# Designing a minibinder for a clostridial zinc-dependent phospholipase C family protein

The target was a zinc-dependent phospholipase C family protein from Clostridia.

Target sequence: MPNISTHINFLRILKNKYFNELDINFLTLGSIAPNYYIIFNDMTKGCLSHFKEDSSKKCDLTKFKLNLSNKKLNYLEKSFAIGYYTHLWLDNYFDENIERLFISEYNIQYLEYHVIINENIKNYDLKLIVDFISQINIIDSSFTDFLPIKLNKSISIFNDFKYKCLNKNFSTACPIILNENDYIKFINRCSDVFLKEYNSESIIKLIR

Starting binder: MDFKEYANASPEEKLKVLEYIIERLKDWTDDKDEVDELLKILKSVGKNDEESDKFINYVERILAM

Modelled complex:
């Protein structure tokens, strides 16, 4: 499962390629919103916010689209919804594809793999997103709840994340399973696949 | 550090590396007691699948930030 830093890095790449017409603040808030309940140890509500039947299943992108199909969204709500969709999509794609990069002949436990690779990815993301995060300015706003996560909850976790991202010291004592160049290639491939599917998917109608 | 060096290290040296990485999670969470619980679980990993799943869930939750 990708971290908040990974969802923001993915969004940074997508924003540079296609999302010029969307509100960057609400797009970013949407991209991290699904993780609120997981962060606060409510896995049942975390499954609901991810449109999952249970923690072992994929995010149901069809159910997400159906949830929005008859709603009229304003500009900010559309930006939040698109960000939210990018989160769900990346959760699905990332989990299916990231582990294929690290097939190793070495005798390593799955748990060691998870600890080390999550640290590799986080360190790369944090370096890449500093400038993007610095330009995000959250103005107190409200809109009707139309997704499982309220706007103020997403603002709360973003503000905490931004503070830590801009003020923390990086650790450099981690072994490298995934080198930076291979990670950059992977996350850029994620964006290319997403944009191909996004342009052909009914979600485009929501931003119109 | 080279991953090949890590992969061929003794179990004790591997544990030290993992403990170091997990200790750094305290920089990302205000719930430092939860990181200490994660360190306790790390020492039991590989003894049963339930403890391994519990450990992965804790790591994912903390890193979700």

All structures and binding effects described here were computed, and none was measured.

## F3L + S44D + A64T

The first mutant, F3L + S44D + A64T, left predicted affinity about unchanged. In the binder's first helix, leucine kept phenylalanine's contacts with the target's Y106 and I108, trading I177 for F102. T64 settled against target I4 and N35, while D44 made no lasting contact. The starting design remained the baseline.

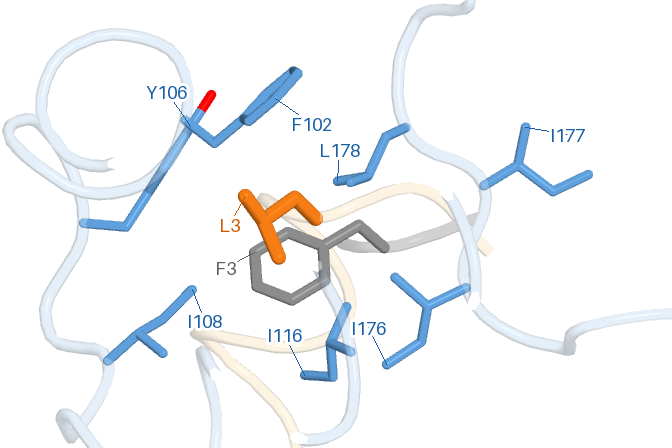
F3L beside target F102, Y106, I108 and I177, with the old side chain gray, the new one orange and target residues blue. Dashes in these pictures mark polar contacts in a single prediction; the text follows the consensus of the predictions, so the two can differ.

## Y6L + D27S + L63A

Y6L + D27S + L63A came out far behind in the prediction, with no reliable bound structure. Binder Y6 had hydrogen-bonded to the target's E112 and lain against I116 and P175. Leucine cannot make that bond, a plausible cost, although shortening L63, which had touched target N118, may also have mattered.

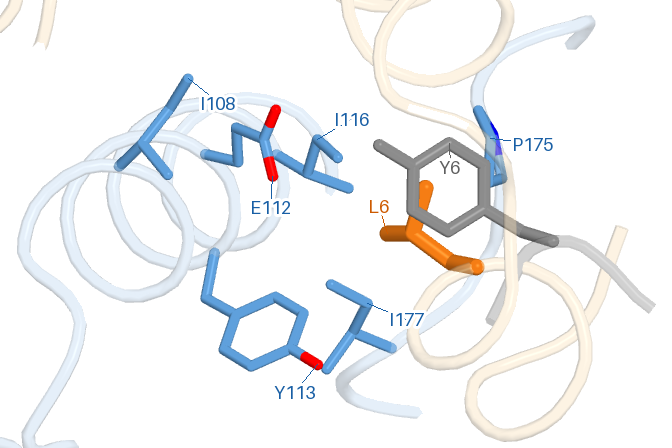
Y6L with target E112, I116 and P175.

## L18W + Y20N + L63V

The calculation was indifferent to L18W + Y20N + L63V. In the second helix, W18 retained the target's E112 and V115 but lost I116, and N20 only grazed A173. V63 kept target N118 and added M1. Binder R24 gained a salt bridge to target E119, perhaps offsetting the losses.

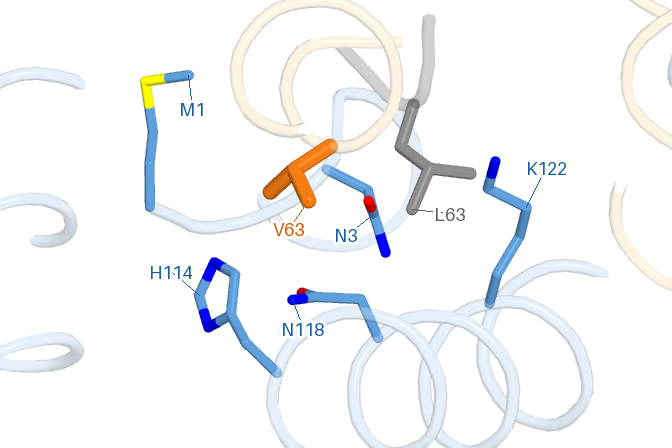
L63V with target M1 and N118.

## Y20W + M65V

Predicted affinity also held level with Y20W + M65V. Tryptophan spread from the target's A173 onto S171 and C174, and the terminal valine touched I39 as methionine had. Covering more of this target loop brought no evident benefit.

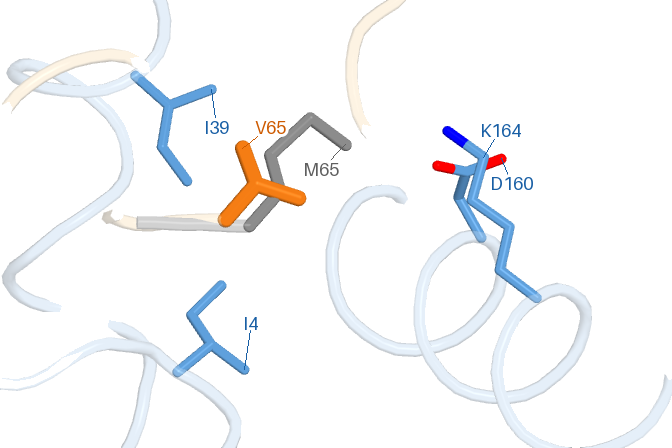
M65V with target I4, I39, D160 and K164.

## L18Y + R24I + E60R

L18Y + R24I + E60R was disfavored by the calculation and gave no trustworthy pose. Binder L18 had rested on the target's E112, V115 and I116, and E60 on M1. Since the larger tryptophan had been tolerated at 18, bulk alone was a poor explanation. Tyrosine's hydroxyl, the charge reversal at 60 or the loss of R24 could each have contributed.

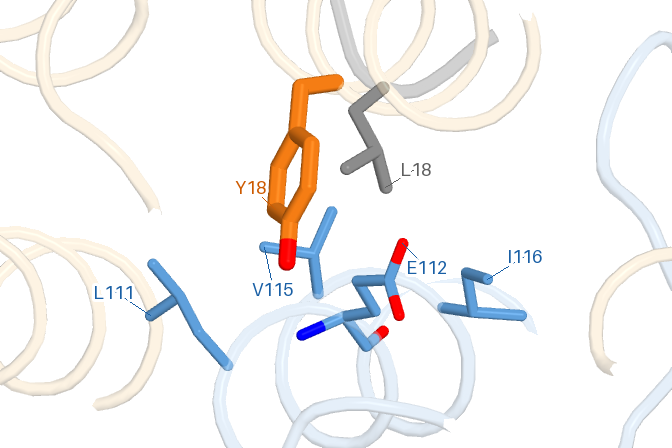
L18Y laid onto the earlier design's pose, with target E112, V115 and I116.

## T29V + L63S + A64I

T29V + L63S + A64I came out ahead in the prediction and became the baseline. Near the end of the fourth helix, alanine had only brushed the target. I64 packed against its M1, N35, I38 and I39 and made a backbone hydrogen bond with I4. S63 loosened its contact with target N118, and V29 still just grazed K164. Filling the largely hydrophobic site around 64 was the likeliest benefit, though no swap was tested alone.

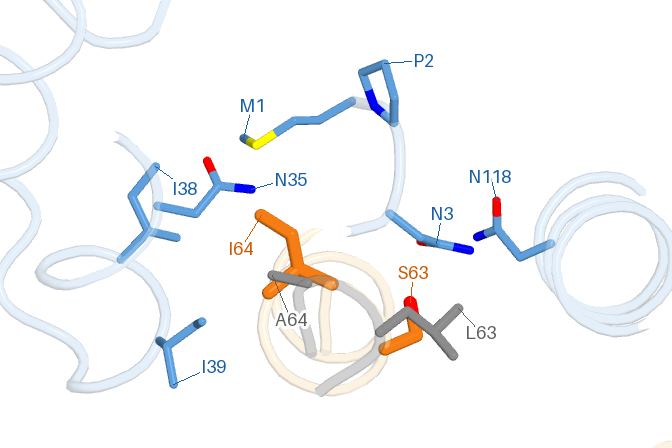
A64I and L63S with target M1, N35, I38, I39 and N118.

## F3D + L18V + I22S

Predicted affinity was far lower for F3D + L18V + I22S, and no dependable pose emerged. Binder F3 had nestled among the target's Y106, I108, I176 and I177, while L18 and I22 both covered V115. A charge and shorter side chains probably served these greasy surfaces badly.

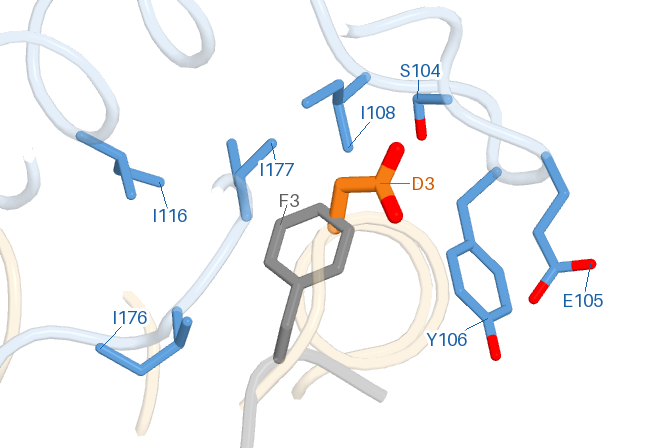
F3D laid onto the earlier design's pose, with target Y106, I108, I176 and I177.

## Y6L + L18V

Y6L + L18V was computed to be strongly unfavorable. L6 touched the target's I177 but gave up the hydrogen bond to E112 and the packing on I116 and P175. V18 also fell short of I116. Both swaps thus uncovered the same hydrophobic residue, and their effects could not be separated.

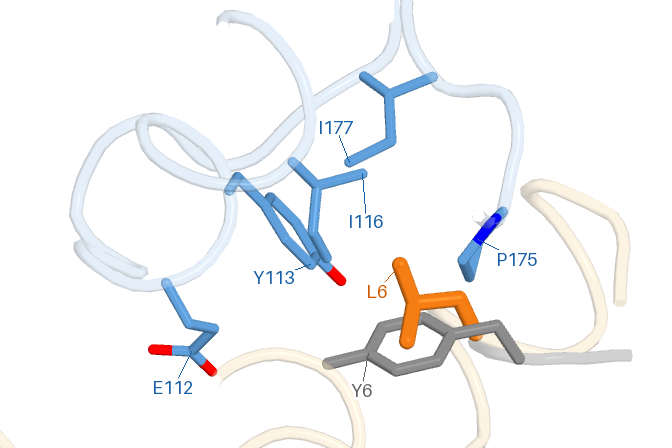
Y6L with target E112, I116, P175 and I177.

## F3I + R61H

The calculation favored F3I + R61H, making it the new baseline. Binder I3 sat among the target's F102, Y106, I108 and I177 and gained a backbone hydrogen bond to I177. In the fourth helix, R61 had simply leaned on target N41, whereas histidine hydrogen-bonded to the backbone of I38, I39 and N41. Either site could have supplied the gain.

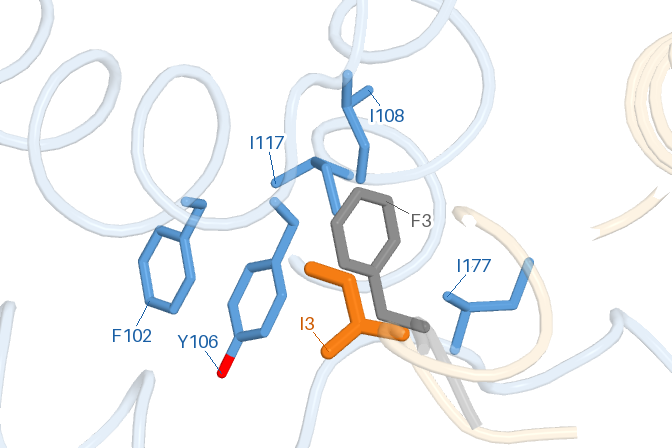
F3I with target F102, Y106, I108 and I177, the old binder laid onto the new pose.

## Y20F + E60K + I64T

With Y20F + E60K + I64T, predicted affinity was lower. F20 still touched the target's P175, and K60 lay on M1 where glutamate had met H114. T64 kept target I38 and I39 but lost M1, N3, N35 and the backbone bond to I4, suggesting that threonine was too small or polar to replace isoleucine.

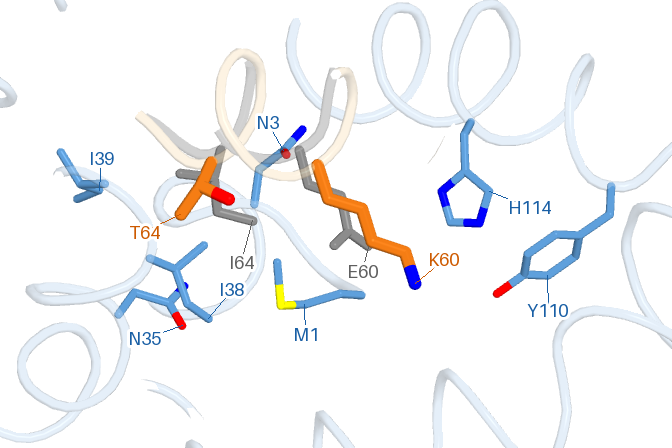
I64T and E60K with target M1, N35, I38, I39 and H114.

## G46K + V59N + H61R

G46K + V59N + H61R was computed to be favorable and took over as the baseline. Valine had only packed against the target's H114, while asparagine added a hydrogen bond, a plausible source of the gain. The restored R61 touched target I38 and hydrogen-bonded to N41, so histidine was dispensable. K46, in the third helix, had no stable partner in this model.

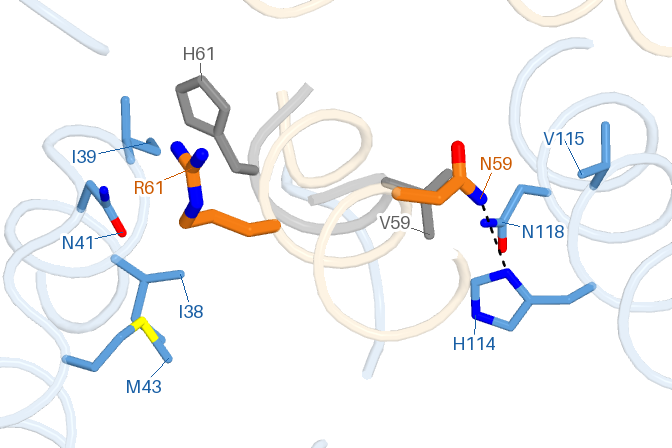
H61R and V59N with target I38, N41 and H114.

## K14R + S52F + N57K

The mutant K14R + S52F + N57K fell behind in the prediction. R14 preserved lysine's salt bridge to the target's E112, F52 gained packing on Y110 and L111, and K57 stayed clear of the target. These contacts did not explain the decline.

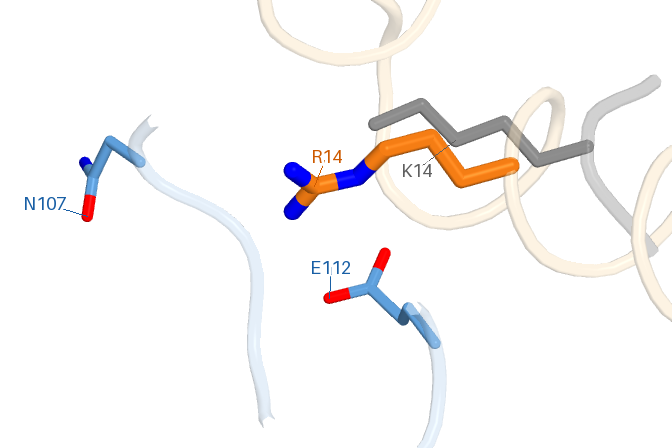
K14R with target N107 and E112.

## K4V + L18N + I64F

K4V + L18N + I64F was heavily disfavored by the calculation. V4 still met the target's Y106, but polar N18 retained only V115. F64 held only target I39 and lost the backbone bond to I4, as though the ring could not fit where isoleucine had. Binder Y6 also lost its hydrogen bond to target E112.

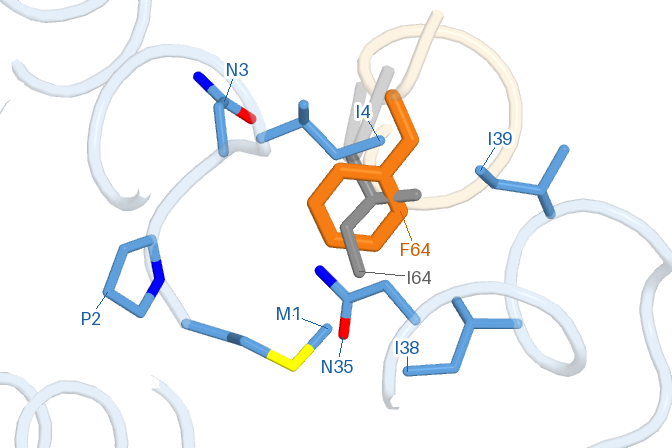
I64F with target M1, I4, N35, I38 and I39.

## I56P + E60T

Predicted affinity dropped sharply with I56P + E60T. Binder I56 had covered the target's Y110 and H114, but proline held neither, and T60 lost glutamate's hydrogen bond to the backbone of target M1. Neighboring binder F55 also left target L111 and V115. Proline lacks a backbone NH and probably distorted the fourth helix.

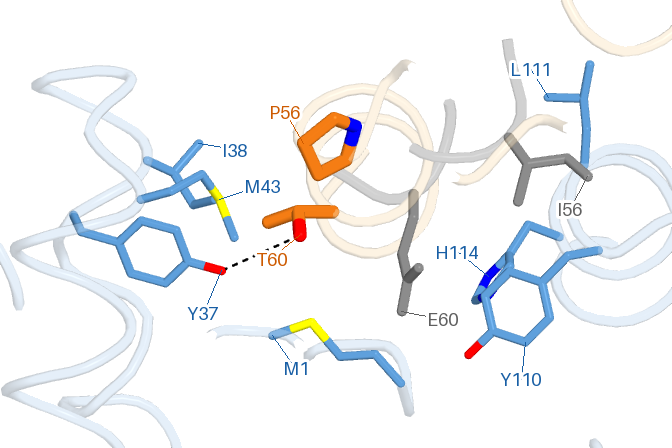
E60T and I56P with target M1, Y110 and H114.

## D31N + V45A + E60S

Predicted affinity was higher for D31N + V45A + E60S, which became the baseline. S60 exchanged glutamate's contacts with the target's M1 for a hydrogen bond to H114, whose imidazole ring suits small polar partners. A45 largely withdrew from target L111, and loop residue N31 stayed off the interface. The new bond may have helped, but its share was not isolated.

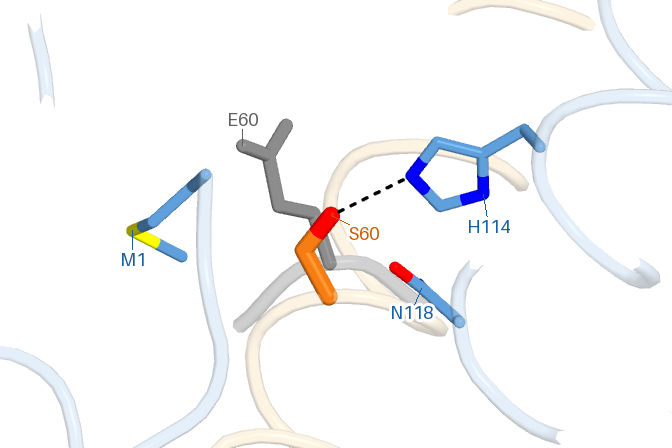
E60S with target M1, H114 and N118.

## A9L + D30P + S52F

A9L + D30P + S52F finished far behind in the prediction. The binder shifted, and loop position 30, formerly grazing the target's K164, landed on I39 and F40. Neither L9 nor F52 found a lasting partner. Proline may have reshaped the loop, though S52F had also appeared in an earlier disfavored mutant.

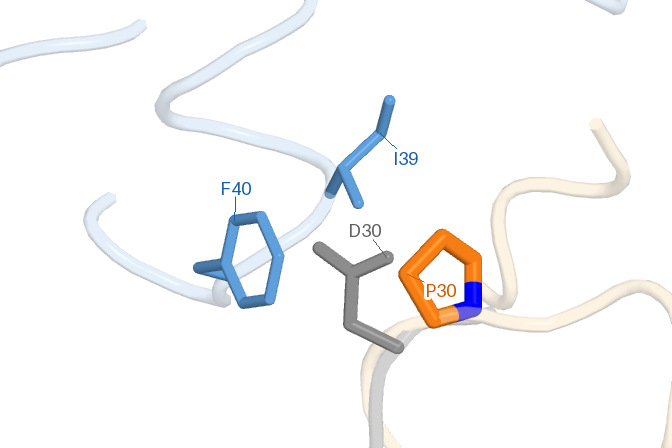
D30P with target I39 and F40, the old binder laid onto the new pose.

## K4H + L18I + Y20K

K4H + L18I + Y20K was computed to be roughly neutral, and the baseline stayed. I18 kept the target's E112 and V115 and reached I116, while K20 touched P175 as tyrosine had. H4 drew back from target Y106. Positions 4 and 20 appeared permissive, and isoleucine seemed an adequate substitute at 18.

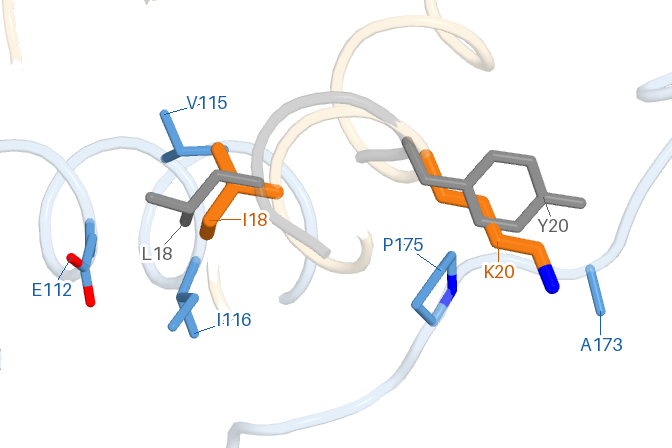
L18I and Y20K with target E112, V115, I116 and P175.

## Y6R + K46L + I64V

The calculation strongly disfavored Y6R + K46L + I64V, which yielded no credible pose. In the baseline, binder K46 now hydrogen-bonded to the target's Q109 and formed a salt bridge with E112, which leucine could not do. The other swaps removed the Y6 ring from target I108, I116 and I177 and trimmed the well-packed I64. Any of these could have been costly.

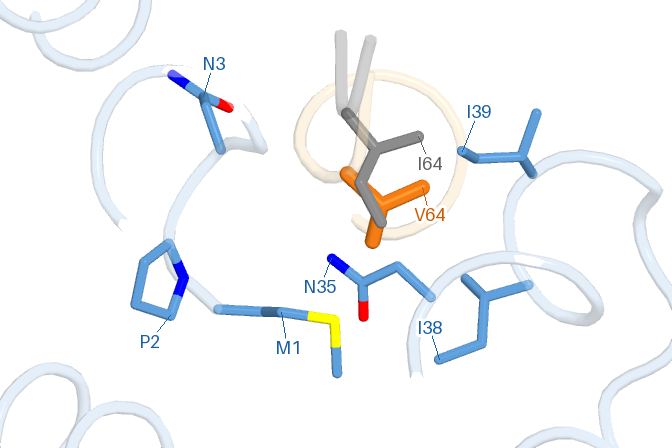
I64V with target M1, N35, I38 and I39.

## The resulting design

The best design carried F3I + T29V + D31N + V45A + G46K + V59N + E60S + L63S + A64I. It came out far ahead of the start in the prediction, with a confidently modelled interface.

Final binder: MDIKEYANASPEEKLKVLEYIIERLKDWVDNKDEVDELLKILKSAKKNDEESDKFINYNSRISIM

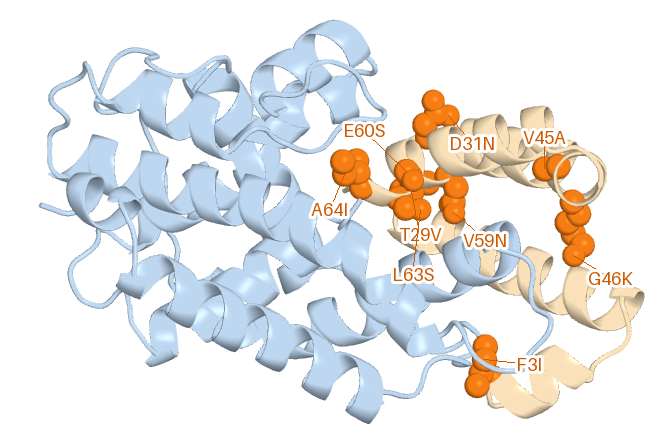
The whole final complex, with the target pale blue, the binder pale orange and side chains that differ from the start as orange spheres.

## What this target wants

The predictions favored hydrophobic anchors at both ends of the binder: isoleucine at 3, against the target's Y106, I108 and I177, and isoleucine at 64, against M1, N35, I38 and I39. Between them, they favored keeping Y6, which both packed and hydrogen-bonded to target E112, and a hydrophobic residue at least as large as leucine at 18, over target V115. Binder I21, F55 and I56 also covered that target helix, while W28 lay on L126 and F161, although I21, F55 and W28 were never varied.

Polar side chains suited particular partners in the models: binder N59 and S60 at target H114, S63 at E119, and K46 at Q109 and E112. Position 20 accepted varied chemistry.

Because swaps always came in groups, the warnings are inferences. The calculation disfavored mutants that replaced Y6, charged position 3, put valine, asparagine or tyrosine at 18, replaced I64, placed a positive charge at 60 or phenylalanine at 52, or introduced proline at 30 or 56.